# Tuning a minibinder against a cell wall hydrolase

The starting design was a 63-residue minibinder that laid its beta strands against the helices and neighboring loops of a cell wall hydrolase from Xanthomonadales.

Target sequence: MTLSLLLWAALVAPTSIADPMCLATTIYLEARDQPIQGQYAVAEVALRRLESKRYGATVCAVVLQPGQFAPSMVSGKMQIKNQQAWNRAWRIAVDSLRLAQLPQRMRPSVVPGADHFFAFNTVLPKWAVGTPVATIGDHAFYNLR

Starting binder sequence: VELFAFGRRNGRSVFLFYDDDDGEYVVFVIDRDGNMYFYEADSYDDAFRIFRRFLDDDFDDFV

Predicted complex (target, then binder):
Amino acid sequence: MTLSLLLWAALVAPTSIADPMCLATTIYLEARDQPIQGQYAVAEVALRRLESKRYGATVCAVVLQPGQFAPSMVSGKMQIKNQQAWNRAWRIAVDSLRLAQLPQRMRPSVVPGADHFFAFNTVLPKWAVGTPVATIGDHAFYNLR
Amino acid sequence: VELFAFGRRNGRSVFLFYDDDDGEYVVFVIDRDGNMYFYEADSYDDAFRIFRRFLDDDFDDFV
């Protein structure tokens, strides 16, 4: 199936399905080859941006902001082929959304306060200064607040 | 992309889409355990058979 179908399906689905679909798409495209903790970390960054209310009002609006996450930058014709990686991304997305509803003191976090990340195989972003919050797999996570 | 069918039964949710970009039908299944799988088919009839099988709960004979 293509990315275009996934994003269209999210647009016509109820929020209880749309939110985890958009989050799972982001986890799949950004981190499907990363450790499980790195997949949770990507979800935390997206949901922390949503909670800040500075990047959009829904998970889909946050992850579709131009140039911020892979769903806005990858061709809509890109094939989603890995069934196991998709289901894992889906499960992590559903779990992350459930955890985000808990009181803050009850929320486990793998990247406390992080609202940015980059992959090591890319050019170092100008904002990536100082000590990251965490390094997980091939990603470095930062709190830029 | 078009949504052709949706059903929910026995704790499963099943969706049938047509993917304009690759010319295939796609069936999404959210199972009782909360997993999501997708199945591709070249024809509406095959996709609808997949849709009905998951919705009607007996999948031991599925493909």
């Amino acid at each position: 199936m293509t990315l275009s179908l996934l994003l269209w399906a999210a647009l016509v689905a109820p929020t209880s399905i749309a939110d985890p679909m958009c989050l799972a798409t982001t986890i799949y495209l950004e981190a499907r080859d990363q450790p499980i903790q790195g997949q949770y970390a990507v979800a935390e960054v997206a949901l922390r941006r949503l909670e800040s209310k500075r990047y959009g009002a829904t998970v889909c609006a946050v992850v579709l902001q131009p140039g911020q996450f892979a769903p806005s930058m990858v061709s809509g014709k890109m094939q989603i082929k890995n069934q196991q990686a998709w289901n894992r991304a889906w499960r992590i997305a559903v779990d992350s959304l459930r955890l985000a509803q808990l009181p803050q003191r009850m929320r486990p976090s793998v990247v406390p306060g992080a609202d940015h990340f980059f992959a090591f195989n890319t050019v170092l972003p100008k904002w990536a200064v100082g000590t990251p919050v965490a390094t997980i797999g091939d990603h470095a996570f930062y709190n830029l607040r | 992309v078009e949504l052709f069918a949706f059903g929910r039964r026995n704790g499963r949710s099943v969706f049938l889409f047509y993917d304009d970009d690759d010319g295939e039908y796609v069936v999404f299944v959210i199972d009782r355990d909360g997993n999501m799988y997708f199945y591709e088919a070249d024809s509406y009839d095959d996709a609808f058979r997949i849709f009905r099988r998951f919705l009607d709960d007996d999948f031991d004979d599925f493909v």

The binder's fourth strand made backbone hydrogen bonds from Gly34, Met36 and Phe38 to the target's Trp90, Asn87 and Gln83, respectively. Binder Phe17, Val26 and Phe28 gathered around target Leu5, while binder Phe15 and Ile30 met target Ile17. An acidic group on the binder, made up of Asp19, Asp21, Asp22 and Glu40, held the first few residues of the target.

All structures and outcomes here were predicted by computer, and none has been tested experimentally.

## 1. F15M/F38M

Built from the starting design, the F15M/F38M variant was predicted to bind neither more strongly nor more weakly. On the binder's second strand, Phe15 had rested on target Ile17, whereas Met15 met Ala13. On the fourth, Phe38 had touched target Met1, Gln83 and Trp86, while Met38 lay against Met1 and Leu5 and lost the backbone hydrogen bond to Gln83.

The binder shifted, bringing its Phe6 onto target Pro14 and Ile17. That new packing may have offset the loss of the aromatic rings. The starting sequence remained the working design.

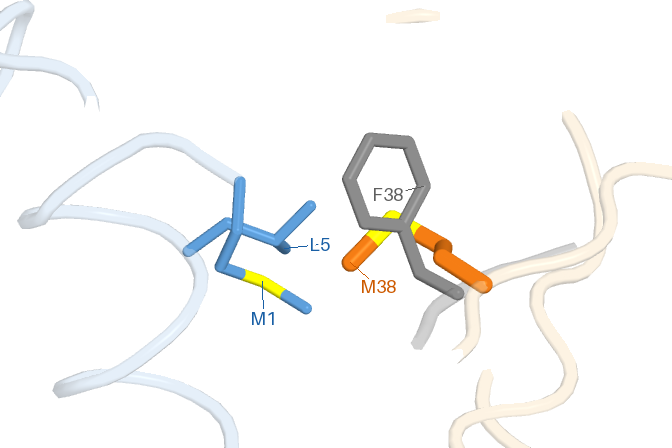
F38M near target Met1 and Leu5, with the old binder laid onto the new pose, the old side chain in gray, the new one in orange and target residues in blue. These views use one predicted model apiece and draw its polar contacts as dashes; the description keeps to bonds found in a majority of the models.

## 2. F17I/F38Q

The F17I/F38Q variant roughly kept its predicted affinity. Binder Phe17, on the second strand, had covered target Leu5, Ala9 and Val12, but the smaller isoleucine only grazed Leu5. Binder Gln38 left target Gln83 and Trp86 and sat against Met1 and Leu5.

Again the binder moved, and fresh contacts such as its Leu3 on target Val12 may have compensated. Neither mutation was kept.

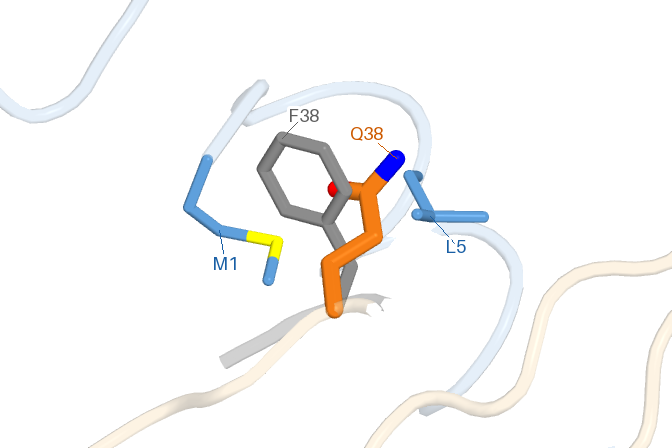
F38Q beside target Met1 and Leu5, with the old binder laid onto the new pose.

## 3. E2D/Y37G

Relative to the working design, E2D/Y37G lowered predicted affinity. Binder Glu2, on the first strand, had only brushed target Trp8, while Tyr37, on the fourth, had leaned on target Gln83. The variant could not be placed reliably, so its contacts were unknown.

Glycine removes the ring and tends to destabilize strands, making it the likelier cause, although the mutations were not tested apart. Both were dropped.

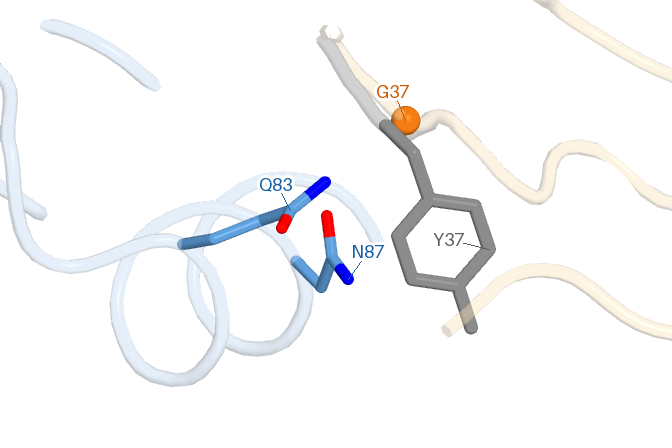
Y37G with target Gln83 and Asn87.

## 4. Y37W

In predicted binding, Y37W was an improvement over the working design. The binder's tyrosine had packed against target Gln83 alone, and tryptophan kept that contact while reaching Asn87 too.

These target residues lie about one helical turn apart, and the broader indole ring probably helped by spanning both. Y37W joined the working design.

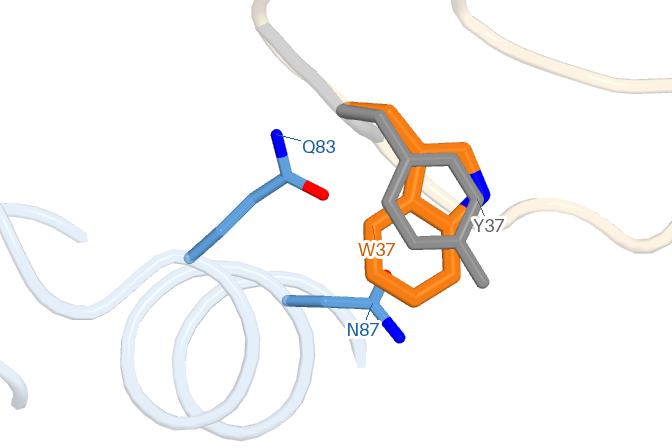
Y37W alongside target Gln83 and Asn87.

## 5. S13T/F17L

The outcome of S13T/F17L, both on the binder's second strand, was a gain in predicted binding. Ser13 had made no lasting contact, and Thr13 just reached target Ile17. Binder Leu17 settled on target Trp8 and Ala9, where phenylalanine had covered Leu5, Ala9 and Val12. Elsewhere, binder Asp22 traded packing on target Thr2 for a hydrogen bond to Gln79, and binder Phe28 reached target Met21.

Threonine suits strands, and leucine may have fitted the target helix better, but neither could be credited alone. Both were carried forward.

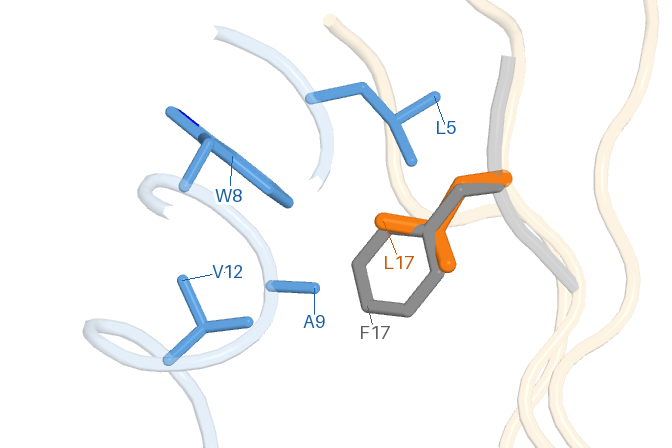
F17L among target Leu5, Trp8, Ala9 and Val12.

## 6. D22G/E40D

Made from the updated working design, D22G/E40D was neither a stronger nor a weaker binder in the prediction. Glycine at binder loop position 22 gave up the hydrogen bond to target Gln79. Shortening Glu40, on the binder's fourth strand, removed its hydrogen bond to the backbone of target Met1.

Binder Asp21 may have made up the difference by gaining a hydrogen bond to target Ser4 and contact with Lys77. The working design was unchanged.

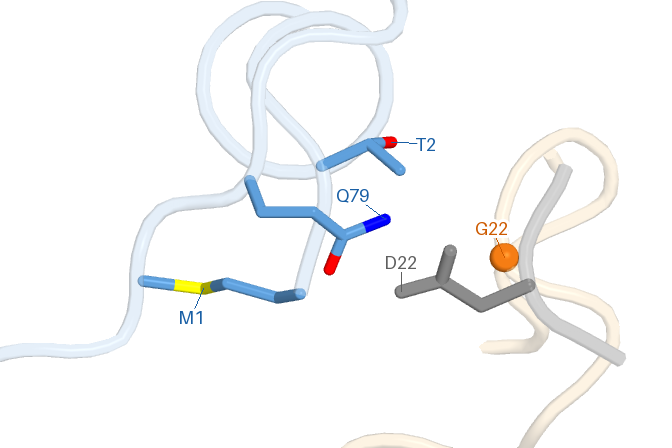
D22G near target Met1, Thr2 and Gln79.

## 7. M36F

The M36F variant lost a great deal of predicted affinity. On the binder's fourth strand, Met36 had nestled among target Met21, Trp86 and Trp90, with its backbone hydrogen bonded to Asn87. With phenylalanine there, no dependable binding arrangement emerged.

Both side chains are hydrophobic, so shape was the likely problem: methionine can bend into a space that excludes a rigid ring. Met36 stayed.

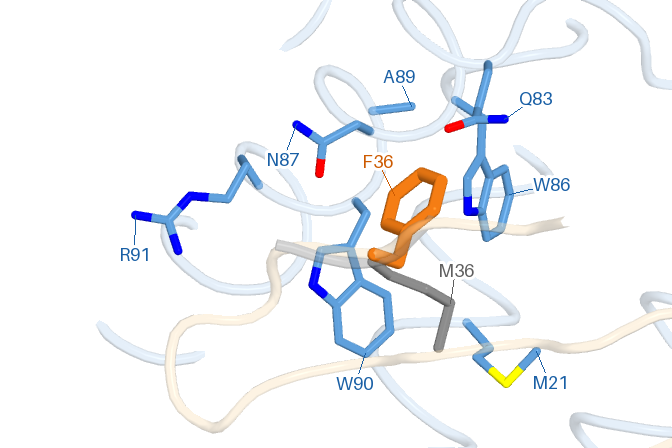
M36F laid onto the earlier design's pose, among target residues including Met21, Trp86, Asn87 and Trp90.

## 8. V1H/M36F

With the working design as the baseline, V1H/M36F sharply lowered computed affinity. At the binder's N-terminus, histidine touched target Leu5 and Trp8 just as valine had. Binder Phe36, however, left target Met21 and Trp90 and lay against Met1, Ile80, Gln83 and Trp86. The whole binder shifted, and its Asp19 lost its hold on target Thr2.

Since M36F alone had also caused a large loss, it was the probable cause here. The variant was set aside.

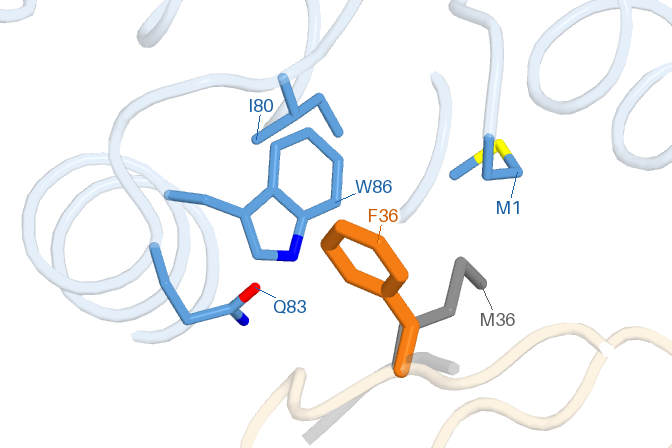
M36F with target Met1, Ile80, Gln83 and Trp86, the old binder laid onto the new pose.

## 9. V1H/G34N

For modelled binding, V1H/G34N was a step up from the working design. Binder His1 kept valine's packing against target Leu5 and Trp8 and added hydrogen bonds to Ser4 and the Leu5 backbone. On the fourth strand, binder Asn34 preserved glycine's backbone hydrogen bond to target Trp90. Binder Asp21 also regained its bond to target Ser4, though binder Phe28 lost some packing.

Histidine's ability to both pack and hydrogen bond offered a plausible explanation, but replacing a flexible glycine may also have steadied the strand. Both mutations entered the working design.

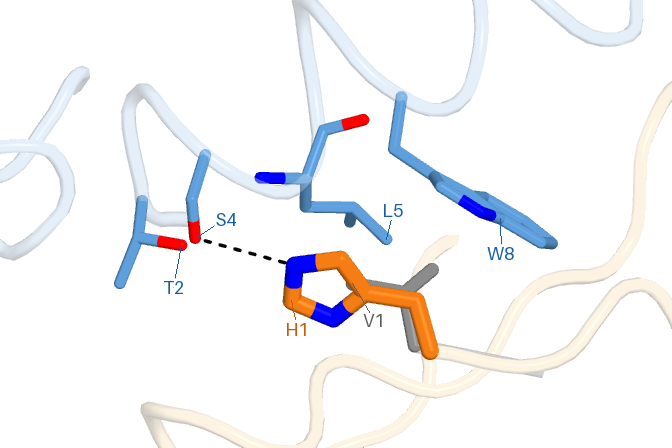
V1H beside target Thr2, Ser4, Leu5 and Trp8.

## 10. H1M/F38K

The result of H1M/F38K was a large loss of predicted binding. Methionine lacked the polar ring that binder His1 had offered to target Ser4. Lysine put a charge where binder Phe38 had been surrounded by target Met1, Ile80, Lys81, Gln83 and Trp86.

No trustworthy complex was obtained, and either change could have mattered. Neutral replacements at position 38 had been tolerated in earlier pairs, so burying a positive charge near target Lys81 was one possible cause. Neither mutation was retained.

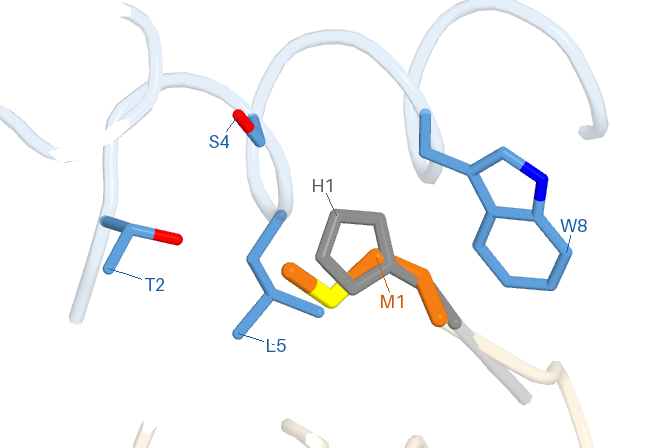
H1M with target Thr2, Ser4, Leu5 and Trp8.

## 11. D22E

Built from the working design, the D22E variant was predicted to be by far the weaker binder. Glutamate in the binder's loop still touched target Thr2 but lost aspartate's hydrogen bond to Gln79. Binder His1 also lost its bond to the target Leu5 backbone, and binder Leu17 slid from target Trp8 to Leu5.

D22G/E40D had surrendered the Gln79 bond at little cost, so that bond alone was a poor explanation. The longer side chain may instead have disturbed the surrounding fit. Asp22 was kept.

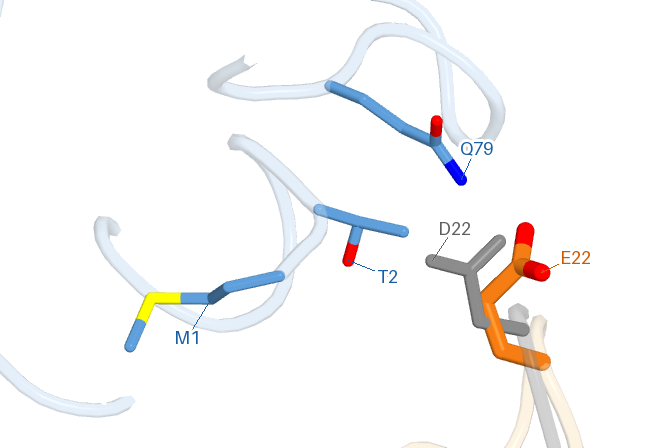
D22E near target Met1, Thr2 and Gln79.

## 12. E2K/Y18W

The E2K/Y18W variant lost affinity in the prediction. Before and after mutation, binder position 2 only skimmed target Trp8, and position 18, on the second strand, only skimmed target Leu5. Other contacts slipped, including binder Leu17 on target Trp8 and binder Phe38 on target Lys81.

The mutated residues' own contacts did not explain the loss, which suggested an indirect effect. The pair was discarded.

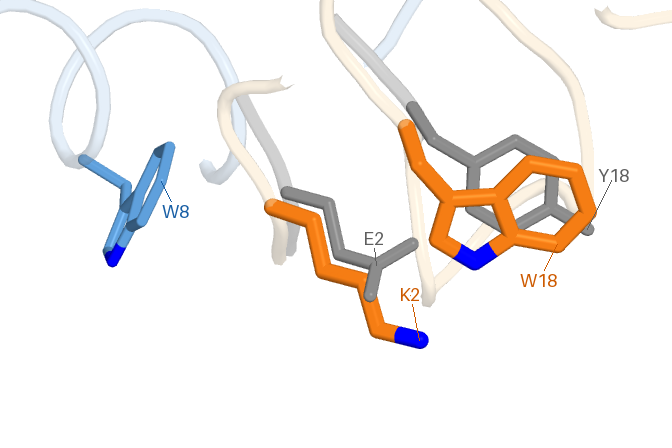
E2K and Y18W with target Trp8.

## 13. N35D

Compared with the working design, N35D greatly lowered predicted affinity. Binder Asn35, on the fourth strand, had hydrogen bonded to target Asn87 and Arg91. Aspartate formed a salt bridge with Arg91 and still touched Asn87, but no longer hydrogen bonded to it. The backbone bond from binder Asp33 to target Arg91 also vanished.

An amide can both donate and accept hydrogen bonds, whereas a carboxylate only accepts. The salt bridge apparently could not replace that network, and Asn35 stayed.

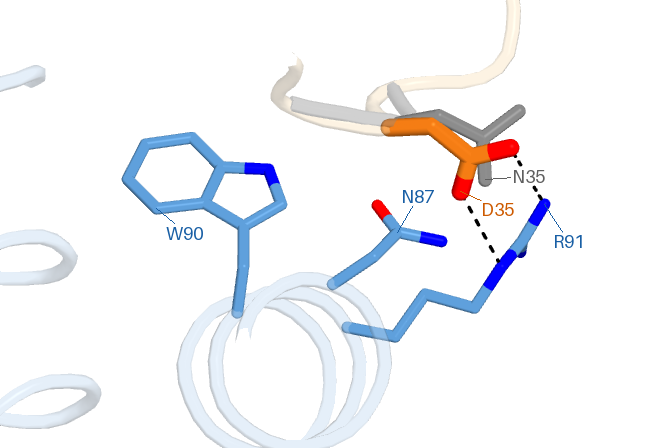
N35D beside target Asn87, Trp90 and Arg91.

## 14. Y18W

In terms of predicted binding, Y18W alone was neither a gain nor a loss. Like tyrosine, tryptophan at binder position 18 made only glancing contact with target Leu5, so the larger ring had little to work with.

This pointed to the E2K charge reversal, alone or in combination, as the source of the loss in E2K/Y18W. The working design kept Tyr18.

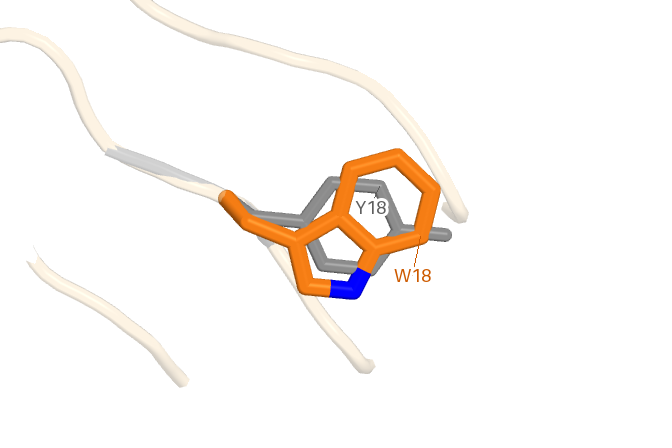
Y18W, with no target residue close enough to be drawn.

## 15. E24D/F28L

The E24D/F28L pair, both on the binder's third strand, brought no real change in predicted binding. Asp24 lost glutamate's faint contact with target Met1. Binder Leu28 stayed on target Met1 but no longer reached Leu6 as phenylalanine had, while binder Leu17 moved from target Trp8 to Leu5.

A smaller hydrophobic side chain seemed adequate at position 28, at least in this pairing. Neither mutation was adopted.

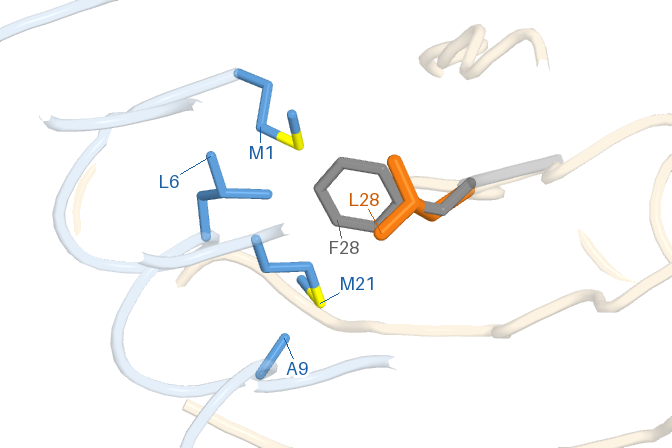
F28L among target Met1, Leu6, Ala9 and Met21.

## 16. D19W/N35T

Derived from the working design, D19W/N35T was a much weaker binder in the prediction. On the binder's second strand, Asp19 had hydrogen bonded to both the side chain and backbone of target Thr2. Tryptophan instead lay against target Ser4, Leu5 and Trp8, and binder His1 lost its hydrogen bonds to that patch, perhaps through crowding.

Binder Thr35 still touched target Asn87 but lacked asparagine's hydrogen bonds to Asn87 and Arg91. Either disruption could have driven the loss, and the variant was dropped.

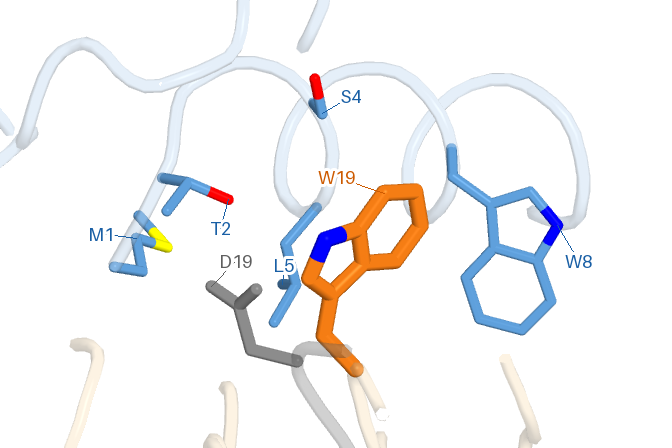
D19W near target Met1, Thr2, Ser4, Leu5 and Trp8.

## The final design

The best design came from variant 9 and carried V1H/S13T/F17L/G34N/Y37W. It was predicted to bind far better than the starting design, with a confidently modelled interface.

Final binder sequence: HELFAFGRRNGRTVFLLYDDDDGEYVVFVIDRDNNMWFYEADSYDDAFRIFRRFLDDDFDDFV

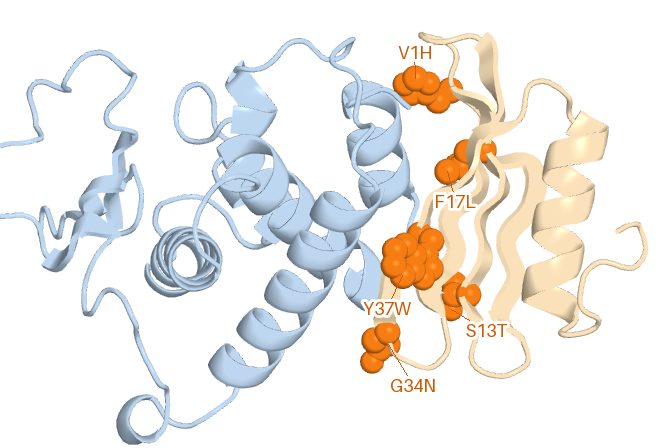
The whole final complex, with the target in pale blue, the binder in pale orange and side chains that differ from the start as orange spheres.

## What this target wants from a binder

Along the target helix from Gln83 to Arg91, the predictions favored a binder strand that combined backbone hydrogen bonds with closely fitted side chains. That meant a neutral amide at binder position 35 for target Asn87 and Arg91, a flexible methionine at 36 among target Met21, Trp86 and Trp90, and a broad tryptophan at 37 across target Gln83 and Asn87. Binder Phe38 packed widely, though neutral substitutes were tolerated in pairs that shifted the pose.

Near the target's N-terminus, the predictions favored short aspartates at binder positions 19 and 22, beside target Thr2. Histidine at binder position 1 and leucine at 17 covered target Trp8, although their gains were shared with Asn34 and Thr13, respectively. Hydrophobic side chains at binder positions 15, 26, 28 and 30 filled out the interface.

The predictions disfavored a rigid ring at binder position 36, an aspartate at 35 and a longer acid at 22. Glycine at 37, lysine at 2 or 38, and tryptophan at 19 were also suspect, though each was tried only in a pair. Conservative swaps deserved particular care, since adding a single methylene or turning an amide into an acid was enough to cause a large loss of predicted binding.